# Fitting an antibody to a sheet of mixed chemistry

A β-sheet is an awkward surface to bind. It offers few deep pockets, and here its nonpolar side chains lie among lysines, arginine and glutamates. A binder must cover the greasy parts without stranding a charge away from water. Our target is an SHSP domain-containing protein from Methanosarcinaceae, and our binder is an antibody Fv.

Target: MVKMSPDIFSCSDDEGNLDIEIDMFGVKKENIELKMVEEGFFVRAKREETGVEYVGTYAFCCAVVPEKAVAKYVDGKLYVKVPYRESTETVDVKIQ

Starting design: VH: QVQLQESGPGLVKPSQTLSLTCTVSAYIMKYGDHWNWIRQHPGKGLEWIGYILLVGITEYNPSLKSRVTISRDTSKNQFSLKLSSVTAADTAVYYCARAENVDALDSWGQGTTLTVSS VL: DIQMTQSPSSLSASVGDRVTITCRASQNIDDYLAWYQQKPGKVPKPLIYSASNLQSGVPSRFSGSGSGTDFTLTISSLQPEDVATYFCHQYDLLPNTFGAGTKLELK

A model of the two together, with the target as the first chain:
């Protein structure tokens, strides 16, 4: 198997989500493995009949909520949406 | 190039928690690396314990999953193994090892012997 | 779990002999198979990765072949320093599993 790093595009949306687009052409949806923690994700998928495998590990700049991640595979791309973990406390900063 | 060294106690009493640390030198741990623990029982083959990725993703052998924790400390370029509730069956040589991505174990530590004495 | 069956469990051979060690996986693992050499009292040393790729610094008399379920490690001309136990390792599916080993001795 020849290992390839998939091309990845990500951006934040206006609703506090991280949107991730992973180019994984030529795989079957059931062969995609996506593991996520607050600090990053691991993705792996074999391209059947080609002897190629996508594999990559990626770190997030800010913590996310993996339990709320949604992923779908459409037209050779894996789309993932996951909300950022937000602070629950507001602090008034004193001016001195 | 990559050098790995296990450290920990050589002797542990039954029911205690084994704690081992692997120090990585001559190489800075990378996000793509899989940092593994393997053990070898006396006169027996090799058993994969688990691995950790720097982002914090862990995978464990189901046979040990209830008792094992693997962690990393990137500031020290180290990763660690804890195995709780040890018995004589846990007596083995423990190795740490690196795999680049989903790959073979290309770098091994020298191993450290653990004896569980009743 | 994927069972890795190594054959033979032990063998004796003479210097210059062609040695063949086999490993069978209980299910398809593509080419995600490695071979390690372990000399007495030493740590396992990587020999082969991806079924057939020779690790750096390993003598060219070592070779690996196979894919799917049946794999072979070959030593084309046995040398005295090749006395060791040889292990196969599958790393396609979790948990990673090893063969029980093949102990190679000189006659």

All structures and binding outcomes here are computed, not measured. Binder residues are marked HC (heavy chain) or LC (light chain), and unmarked residues belong to the target. Numbering is sequential along each chain. Each mutant is built on, and compared with, the incumbent, the best design so far.

## 1. HC 31 and 59

The mutant with leucine in place of HC Tyr31 and phenylalanine in place of HC Glu59 is predicted to bind better, and becomes the incumbent. The tyrosine rests on Ala59, while leucine also reaches Thr57 and Tyr58. Phenylalanine gives up a salt bridge to Lys35 but lies against that lysine and Phe42. Broader nonpolar contact plausibly outweighs the lost ion pair, though we cannot divide the credit.

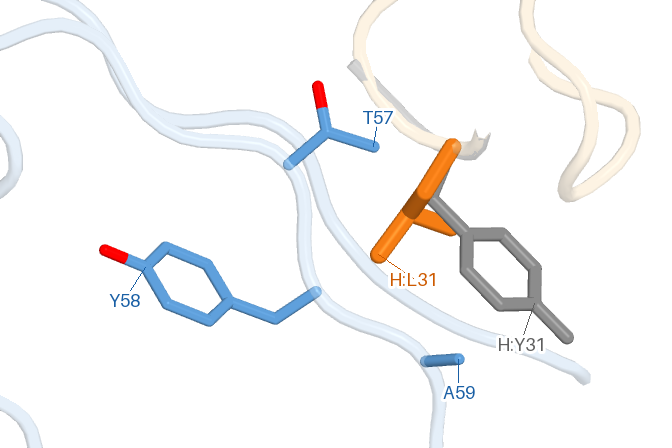
Leucine (new, orange) in place of HC Tyr31 (old, gray), with target Thr57, Tyr58 and Ala59 (blue). Dashes in these pictures mark polar contacts in a single prediction; a bond that most other predictions lack is treated as absent in the text.

## 2. HC 55 and 101

Put simply, aspartates in place of HC Val55 and HC Asn101 make the predicted grip far weaker. No reliable bound arrangement emerges. In the incumbent, HC Val55 sits against Val37, Glu39, Gly40 and Ala59, and HC Asn101 touches target Val55. Both are probably poor surroundings for a carboxylate.

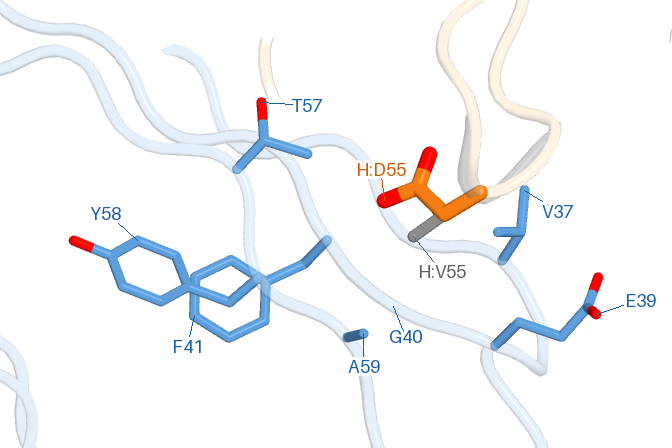
Aspartate in place of HC Val55, overlaid on the earlier pose, with target Val37, Glu39, Gly40 and Ala59.

## 3. HC 32 and 102

The change is aspartate in place of HC Gly32 and tyrosine in place of HC Val102. The predicted verdict is stabilizing, and both replacements carry forward. Valine contacts Arg44 and target Val55 and makes a backbone hydrogen bond to Lys3. Tyrosine spreads over Lys3, Phe42, Val55 and Gly56 and hydrogen-bonds to Thr57, including its backbone. A ring with a polar tip seems well suited here. HC 32 only grazes Thr57 before and after.

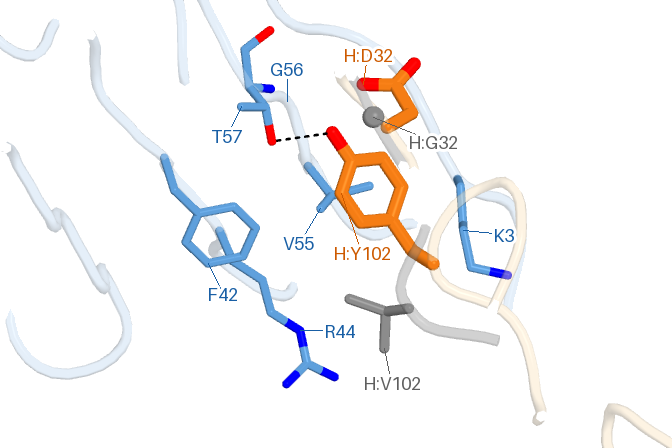
Tyrosine in place of HC Val102 and aspartate in place of HC Gly32, with target Lys3, Phe42 and Thr57.

## 4. HC 55 and 102

The mutant with tyrosine in place of HC Val55 and leucine in place of HC Tyr102 is predicted to bind far worse. HC Tyr55 keeps Ala59 but trades Gly40 and Thr57 for Glu39, suggesting a poor fit. Leucine touches Lys3, Arg44 and target Val55, but has no hydroxyl to offer Thr57.

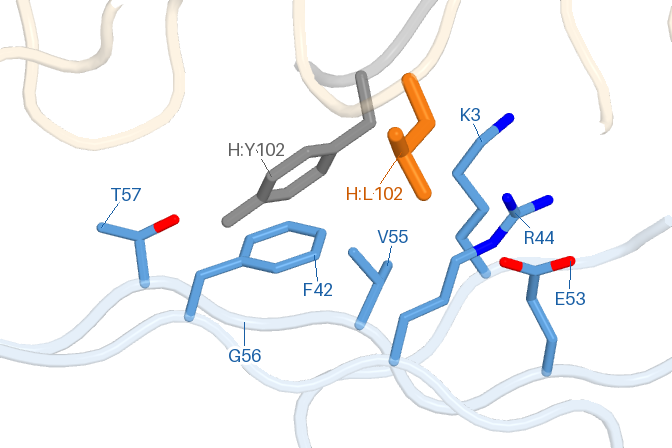
Leucine in place of HC Tyr102, with target Lys3, Arg44, Val55 and Thr57.

## 5. LC 32 and 92

With glycine in place of LC Tyr32 and asparagine in place of LC Asp92, the binder is expected to stick less tightly. Glycine abandons the tyrosine's contacts with Met1, Lys46 and Glu53, including the hydrogen bond to Glu53. Asparagine preserves a backbone hydrogen bond to Arg44 but, being neutral, loses the salt bridges to Arg44 and Lys46.

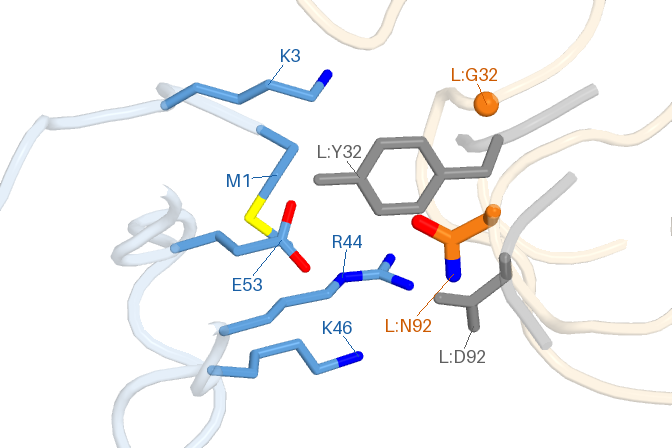
Glycine in place of LC Tyr32 and asparagine in place of LC Asp92, with target Arg44, Lys46 and Glu53.

## 6. HC 102 and LC 32

Next come glutamate in place of HC Tyr102 and glutamine in place of LC Tyr32. The computed verdict is strongly destabilizing. Glutamate leaves Thr57 and pairs with Arg44, but it lies near the like-charged Glu53, and LC Asp92 loses its own bridge to Arg44. Glutamine keeps Met1 and hydrogen-bonds to Lys3 instead of Glu53. The new polar contacts apparently cannot make up for the rings.

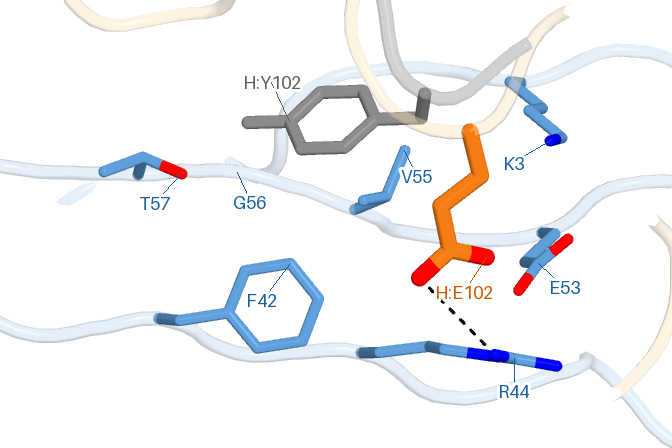
Glutamate in place of HC Tyr102, with target Arg44, Glu53 and Thr57.

## 7. HC 32 and 55

The mutant carrying asparagine in place of HC Asp32 and tyrosine in place of HC Val55 is predicted to bind much worse. Asparagine brushes Thr57 just as aspartate does. Tyrosine again forfeits Gly40 and Thr57 for Glu39, which makes it the likelier cause, although the lost charge may also matter.

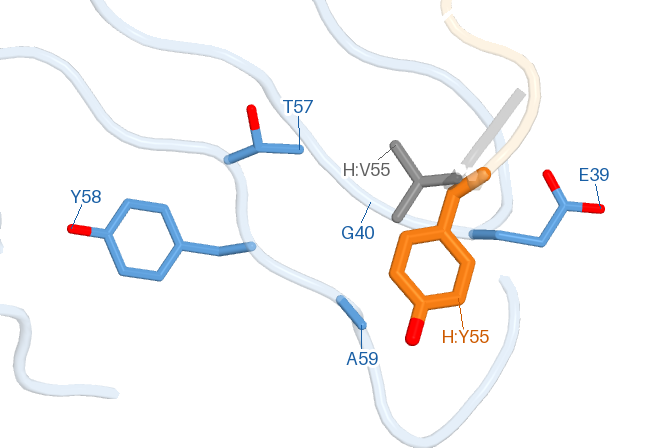
Tyrosine in place of HC Val55, with target Glu39, Gly40, Thr57 and Ala59.

## 8. HC 55 and 102, LC 30

In short, tyrosine in place of HC Val55, leucine in place of HC Tyr102 and asparagine in place of LC Asp30 greatly loosen the modelled hold. Both HC positions lose Thr57, as in mutant 4. LC Asn30 still touches Met1 but gives up the salt bridge to Lys46. The HC pair already fares badly without it, so we learn little about LC 30.

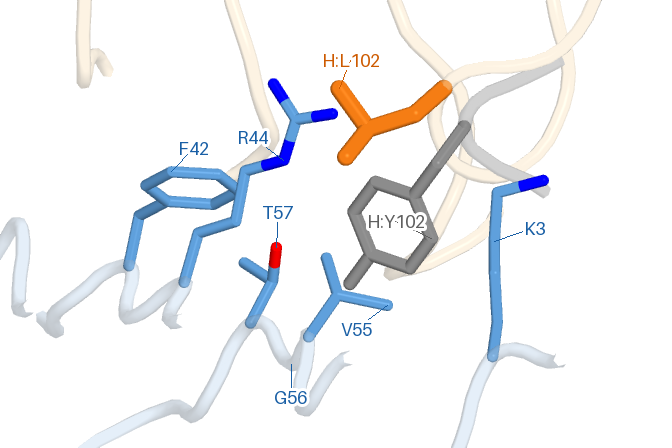
Leucine in place of HC Tyr102, with target Phe42, Arg44, Val55 and Thr57.

## 9. LC 31 and 92

Here the replacements are methionine in place of LC Asp31 and glycine in place of LC Asp92, and the predicted verdict is destabilizing. Methionine stays against Met1 but loses the hydrogen bond to its backbone. Glycine holds neither Arg44 nor Lys46. This basic edge of the site appears to prefer carboxylates.

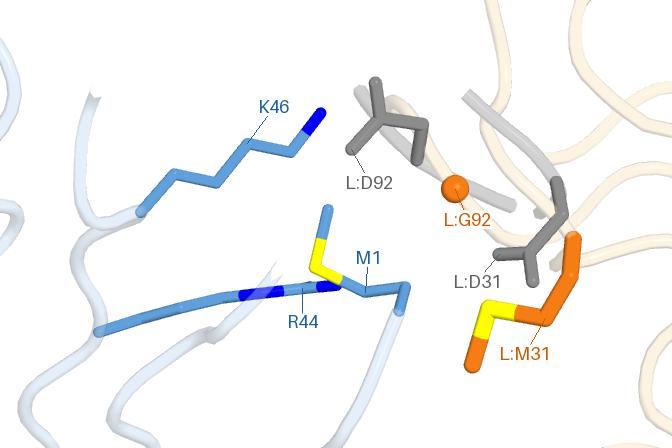
Glycine in place of LC Asp92 and methionine in place of LC Asp31, with target Met1, Arg44 and Lys46.

## 10. HC 32 and 103, LC 30

The mutant with serines in place of HC Asp32 and HC Asp103, plus asparagine in place of LC Asp30, is predicted to bind worse. HC 32 drifts out of contact, HC 103 loses its salt bridge to Lys3, and LC 30 loses its bridge to Lys46. HC Tyr102 also lets go of the Thr57 backbone, so the cost may extend beyond charge pairing.

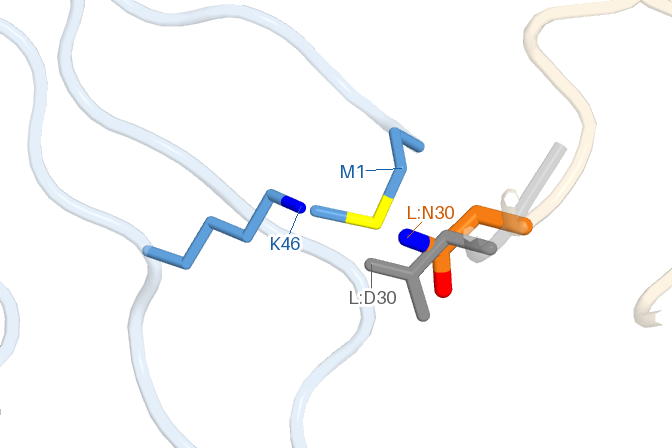
Asparagine in place of LC Asp30, with target Met1 and Lys46.

## 11. HC 55 and LC 92

Tyrosine in place of HC Val55 and serine in place of LC Asp92 should, by the prediction, make the binder stick far less tightly. Serine keeps the backbone bond to Arg44 and hydrogen-bonds to Lys46, but the salt bridges are gone. Tyrosine shifts toward Glu39 as before. Its presence in large losses with differing partners points to this ring as a liability.

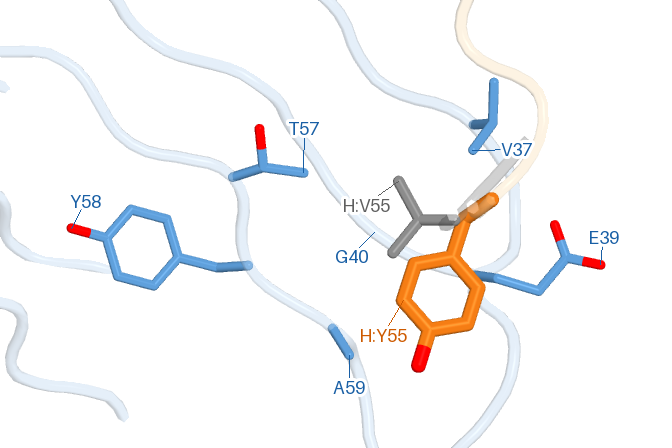
Tyrosine in place of HC Val55, with target Val37, Glu39, Gly40 and Ala59.

## 12. HC 32, 53 and 102

The change is threonine in place of HC Asp32, tyrosine in place of HC Leu53 and tryptophan in place of HC Tyr102. The modelled effect is strongly destabilizing. Threonine loses the slight touch on Thr57, while HC Tyr53 contacts Phe42 and Thr57 as leucine does. Tryptophan still hydrogen-bonds to Thr57 but loses its backbone and Phe42. The larger rings may crowd the interface.

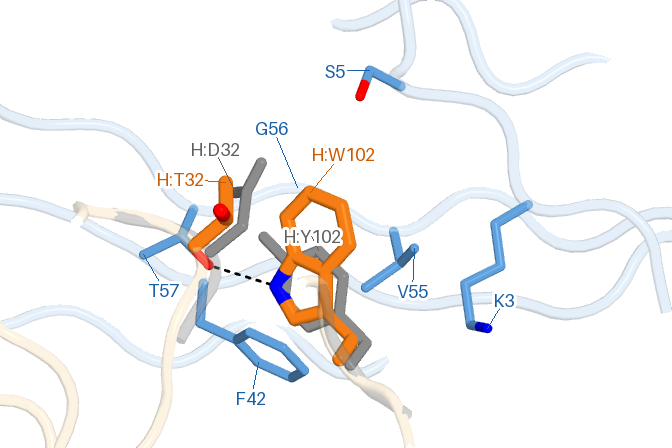
Tryptophan in place of HC Tyr102 and threonine in place of HC Asp32, with target Phe42, Gly56 and Thr57.

## 13. HC 31 and LC 32

The mutant with asparagines in place of HC Leu31 and LC Tyr32 is predicted to bind far worse. HC Leu31 only skims Thr57 and Ala59 in this incumbent, and asparagine settles on Thr57. The clearer loss is at LC 32, where a hydrogen bond to Lys3 replaces the ring's contacts with Met1, Lys46 and Glu53.

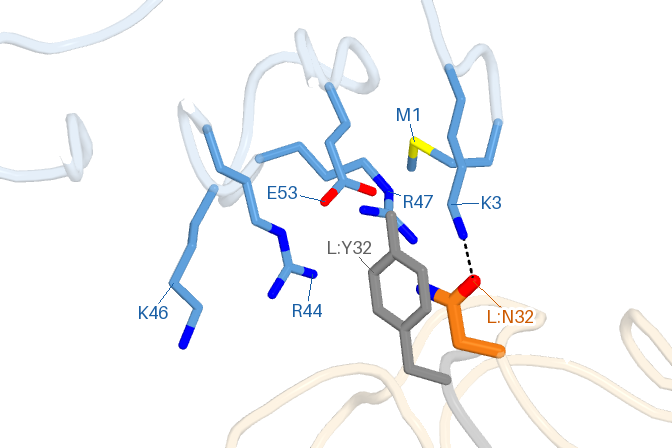
Asparagine in place of LC Tyr32, with target Met1, Lys3, Lys46 and Glu53.

## 14. HC 57 and 59, LC 92

Put plainly, phenylalanine in place of HC Ile57, lysine in place of HC Phe59 and tryptophan in place of LC Asp92 weaken predicted binding sharply. The complex cannot be placed with confidence, so we reason from the incumbent. A ring may overfill the isoleucine's seat among Lys35, Val37, Phe41 and Phe42. Lysine would face the like-charged Lys35, and tryptophan cannot form salt bridges with Arg44 or Lys46.

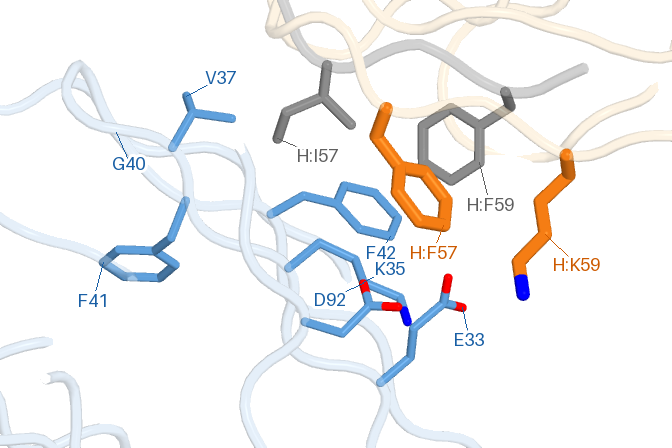
Phenylalanine in place of HC Ile57 and lysine in place of HC Phe59, with target Lys35, Val37 and Phe42.

## 15. HC 32 and LC 30

For tyrosine in place of HC Asp32 and serine in place of LC Asp30, the computed verdict is strongly destabilizing. Tyrosine makes firmer contact with Thr57, while HC Val55 loses that residue. Serine drops the Lys46 salt bridge and scarcely reaches Met1. These modest changes do not fully explain so large a fall.

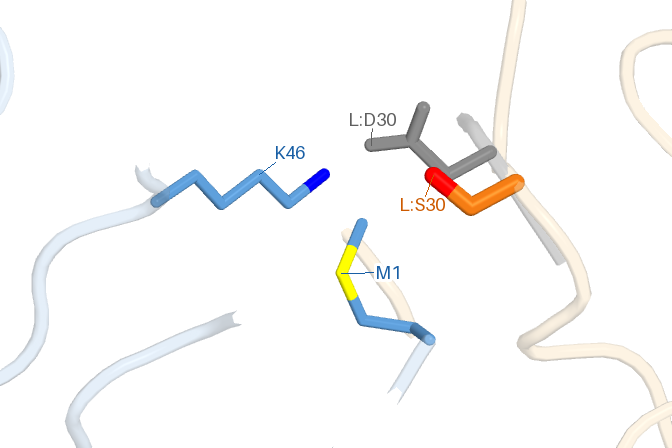
Serine in place of LC Asp30, with target Met1 and Lys46.

## 16. HC 102 and LC 32

The mutant with proline in place of HC Tyr102 and phenylalanine in place of LC Tyr32 is expected to bind much worse. Proline touches target Val55 and makes a backbone bond to Lys3, but leaves Phe42, Gly56 and Thr57. Phenylalanine lies on Met1 and Lys3, with no hydroxyl for Glu53. Either loss could account for the result.

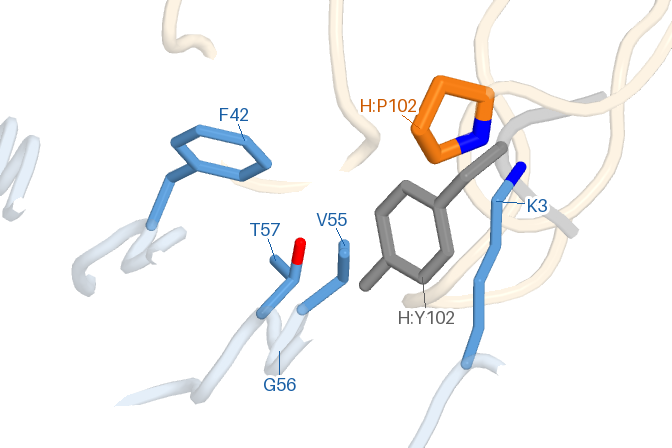
Proline in place of HC Tyr102, with target Lys3, Val55 and Thr57.

## 17. HC 55 and 57, LC 94

Together, isoleucine in place of HC Val55, leucine in place of HC Ile57 and proline in place of LC Leu94 make the predicted grip tighter, and all carry forward. HC Ile55 keeps Gly40, Thr57 and Ala59 and adds Val37 and Phe41. HC Leu57 gives up Phe41 but retains Lys35, Val37 and Phe42. LC 94 has no lasting contact either way. A slightly fuller aliphatic fit may explain the gain, though no replacement is isolated.

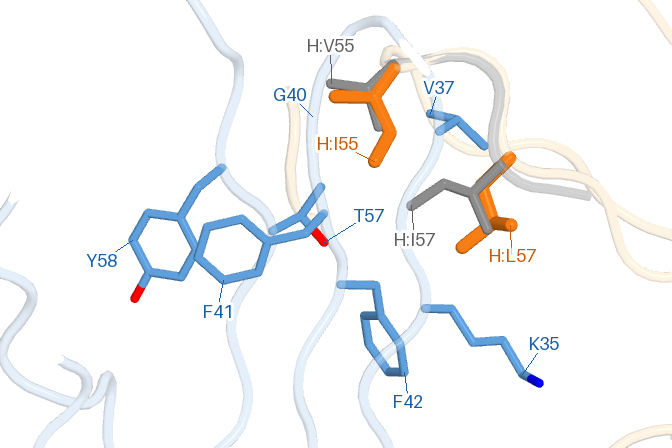
Isoleucine in place of HC Val55 and leucine in place of HC Ile57, with target Val37, Phe41 and Phe42.

## The resulting design

The best design combines mutants 1, 3 and 17. It is predicted to bind far better than the start, with a confidently modelled interface.

Final design: VH: QVQLQESGPGLVKPSQTLSLTCTVSAYIMKLDDHWNWIRQHPGKGLEWIGYILLIGLTFYNPSLKSRVTISRDTSKNQFSLKLSSVTAADTAVYYCARAENYDALDSWGQGTTLTVSS VL: DIQMTQSPSSLSASVGDRVTITCRASQNIDDYLAWYQQKPGKVPKPLIYSASNLQSGVPSRFSGSGSGTDFTLTISSLQPEDVATYFCHQYDLPPNTFGAGTKLELK

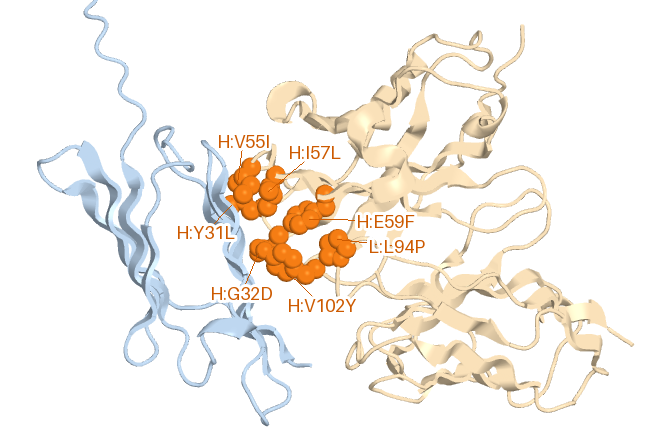
The final complex, with the target pale blue, the binder pale orange and side chains that differ from the start as orange spheres.

## What this target wants

The predictions favor nonpolar cover on the sheet: leucine at HC 31, 53 and 57 and isoleucine at HC 55, spanning Val37, Gly40, Phe41, Phe42, Thr57 and Ala59, with HC Phe59 against Lys35. They favor tyrosines at HC 102 and LC 32, which pack while hydrogen-bonding to Thr57 and Glu53, respectively.

Around this core, they favor aspartates: HC 103 for Lys3, LC 30 and 92 for Lys46, LC 92 also for Arg44, and LC 31 for the Met1 backbone. HC Asp32 hydrogen-bonds to the Thr57 backbone in the final model, and framework HC Arg72 pairs with Glu39.

Since replacements always come in groups, the warnings are inferences. The predictions argue against tyrosine or aspartate at HC 55, larger rings in the aliphatic patch, exchanging HC Tyr102 or LC Tyr32, and removing the aspartates that face the target's basic residues.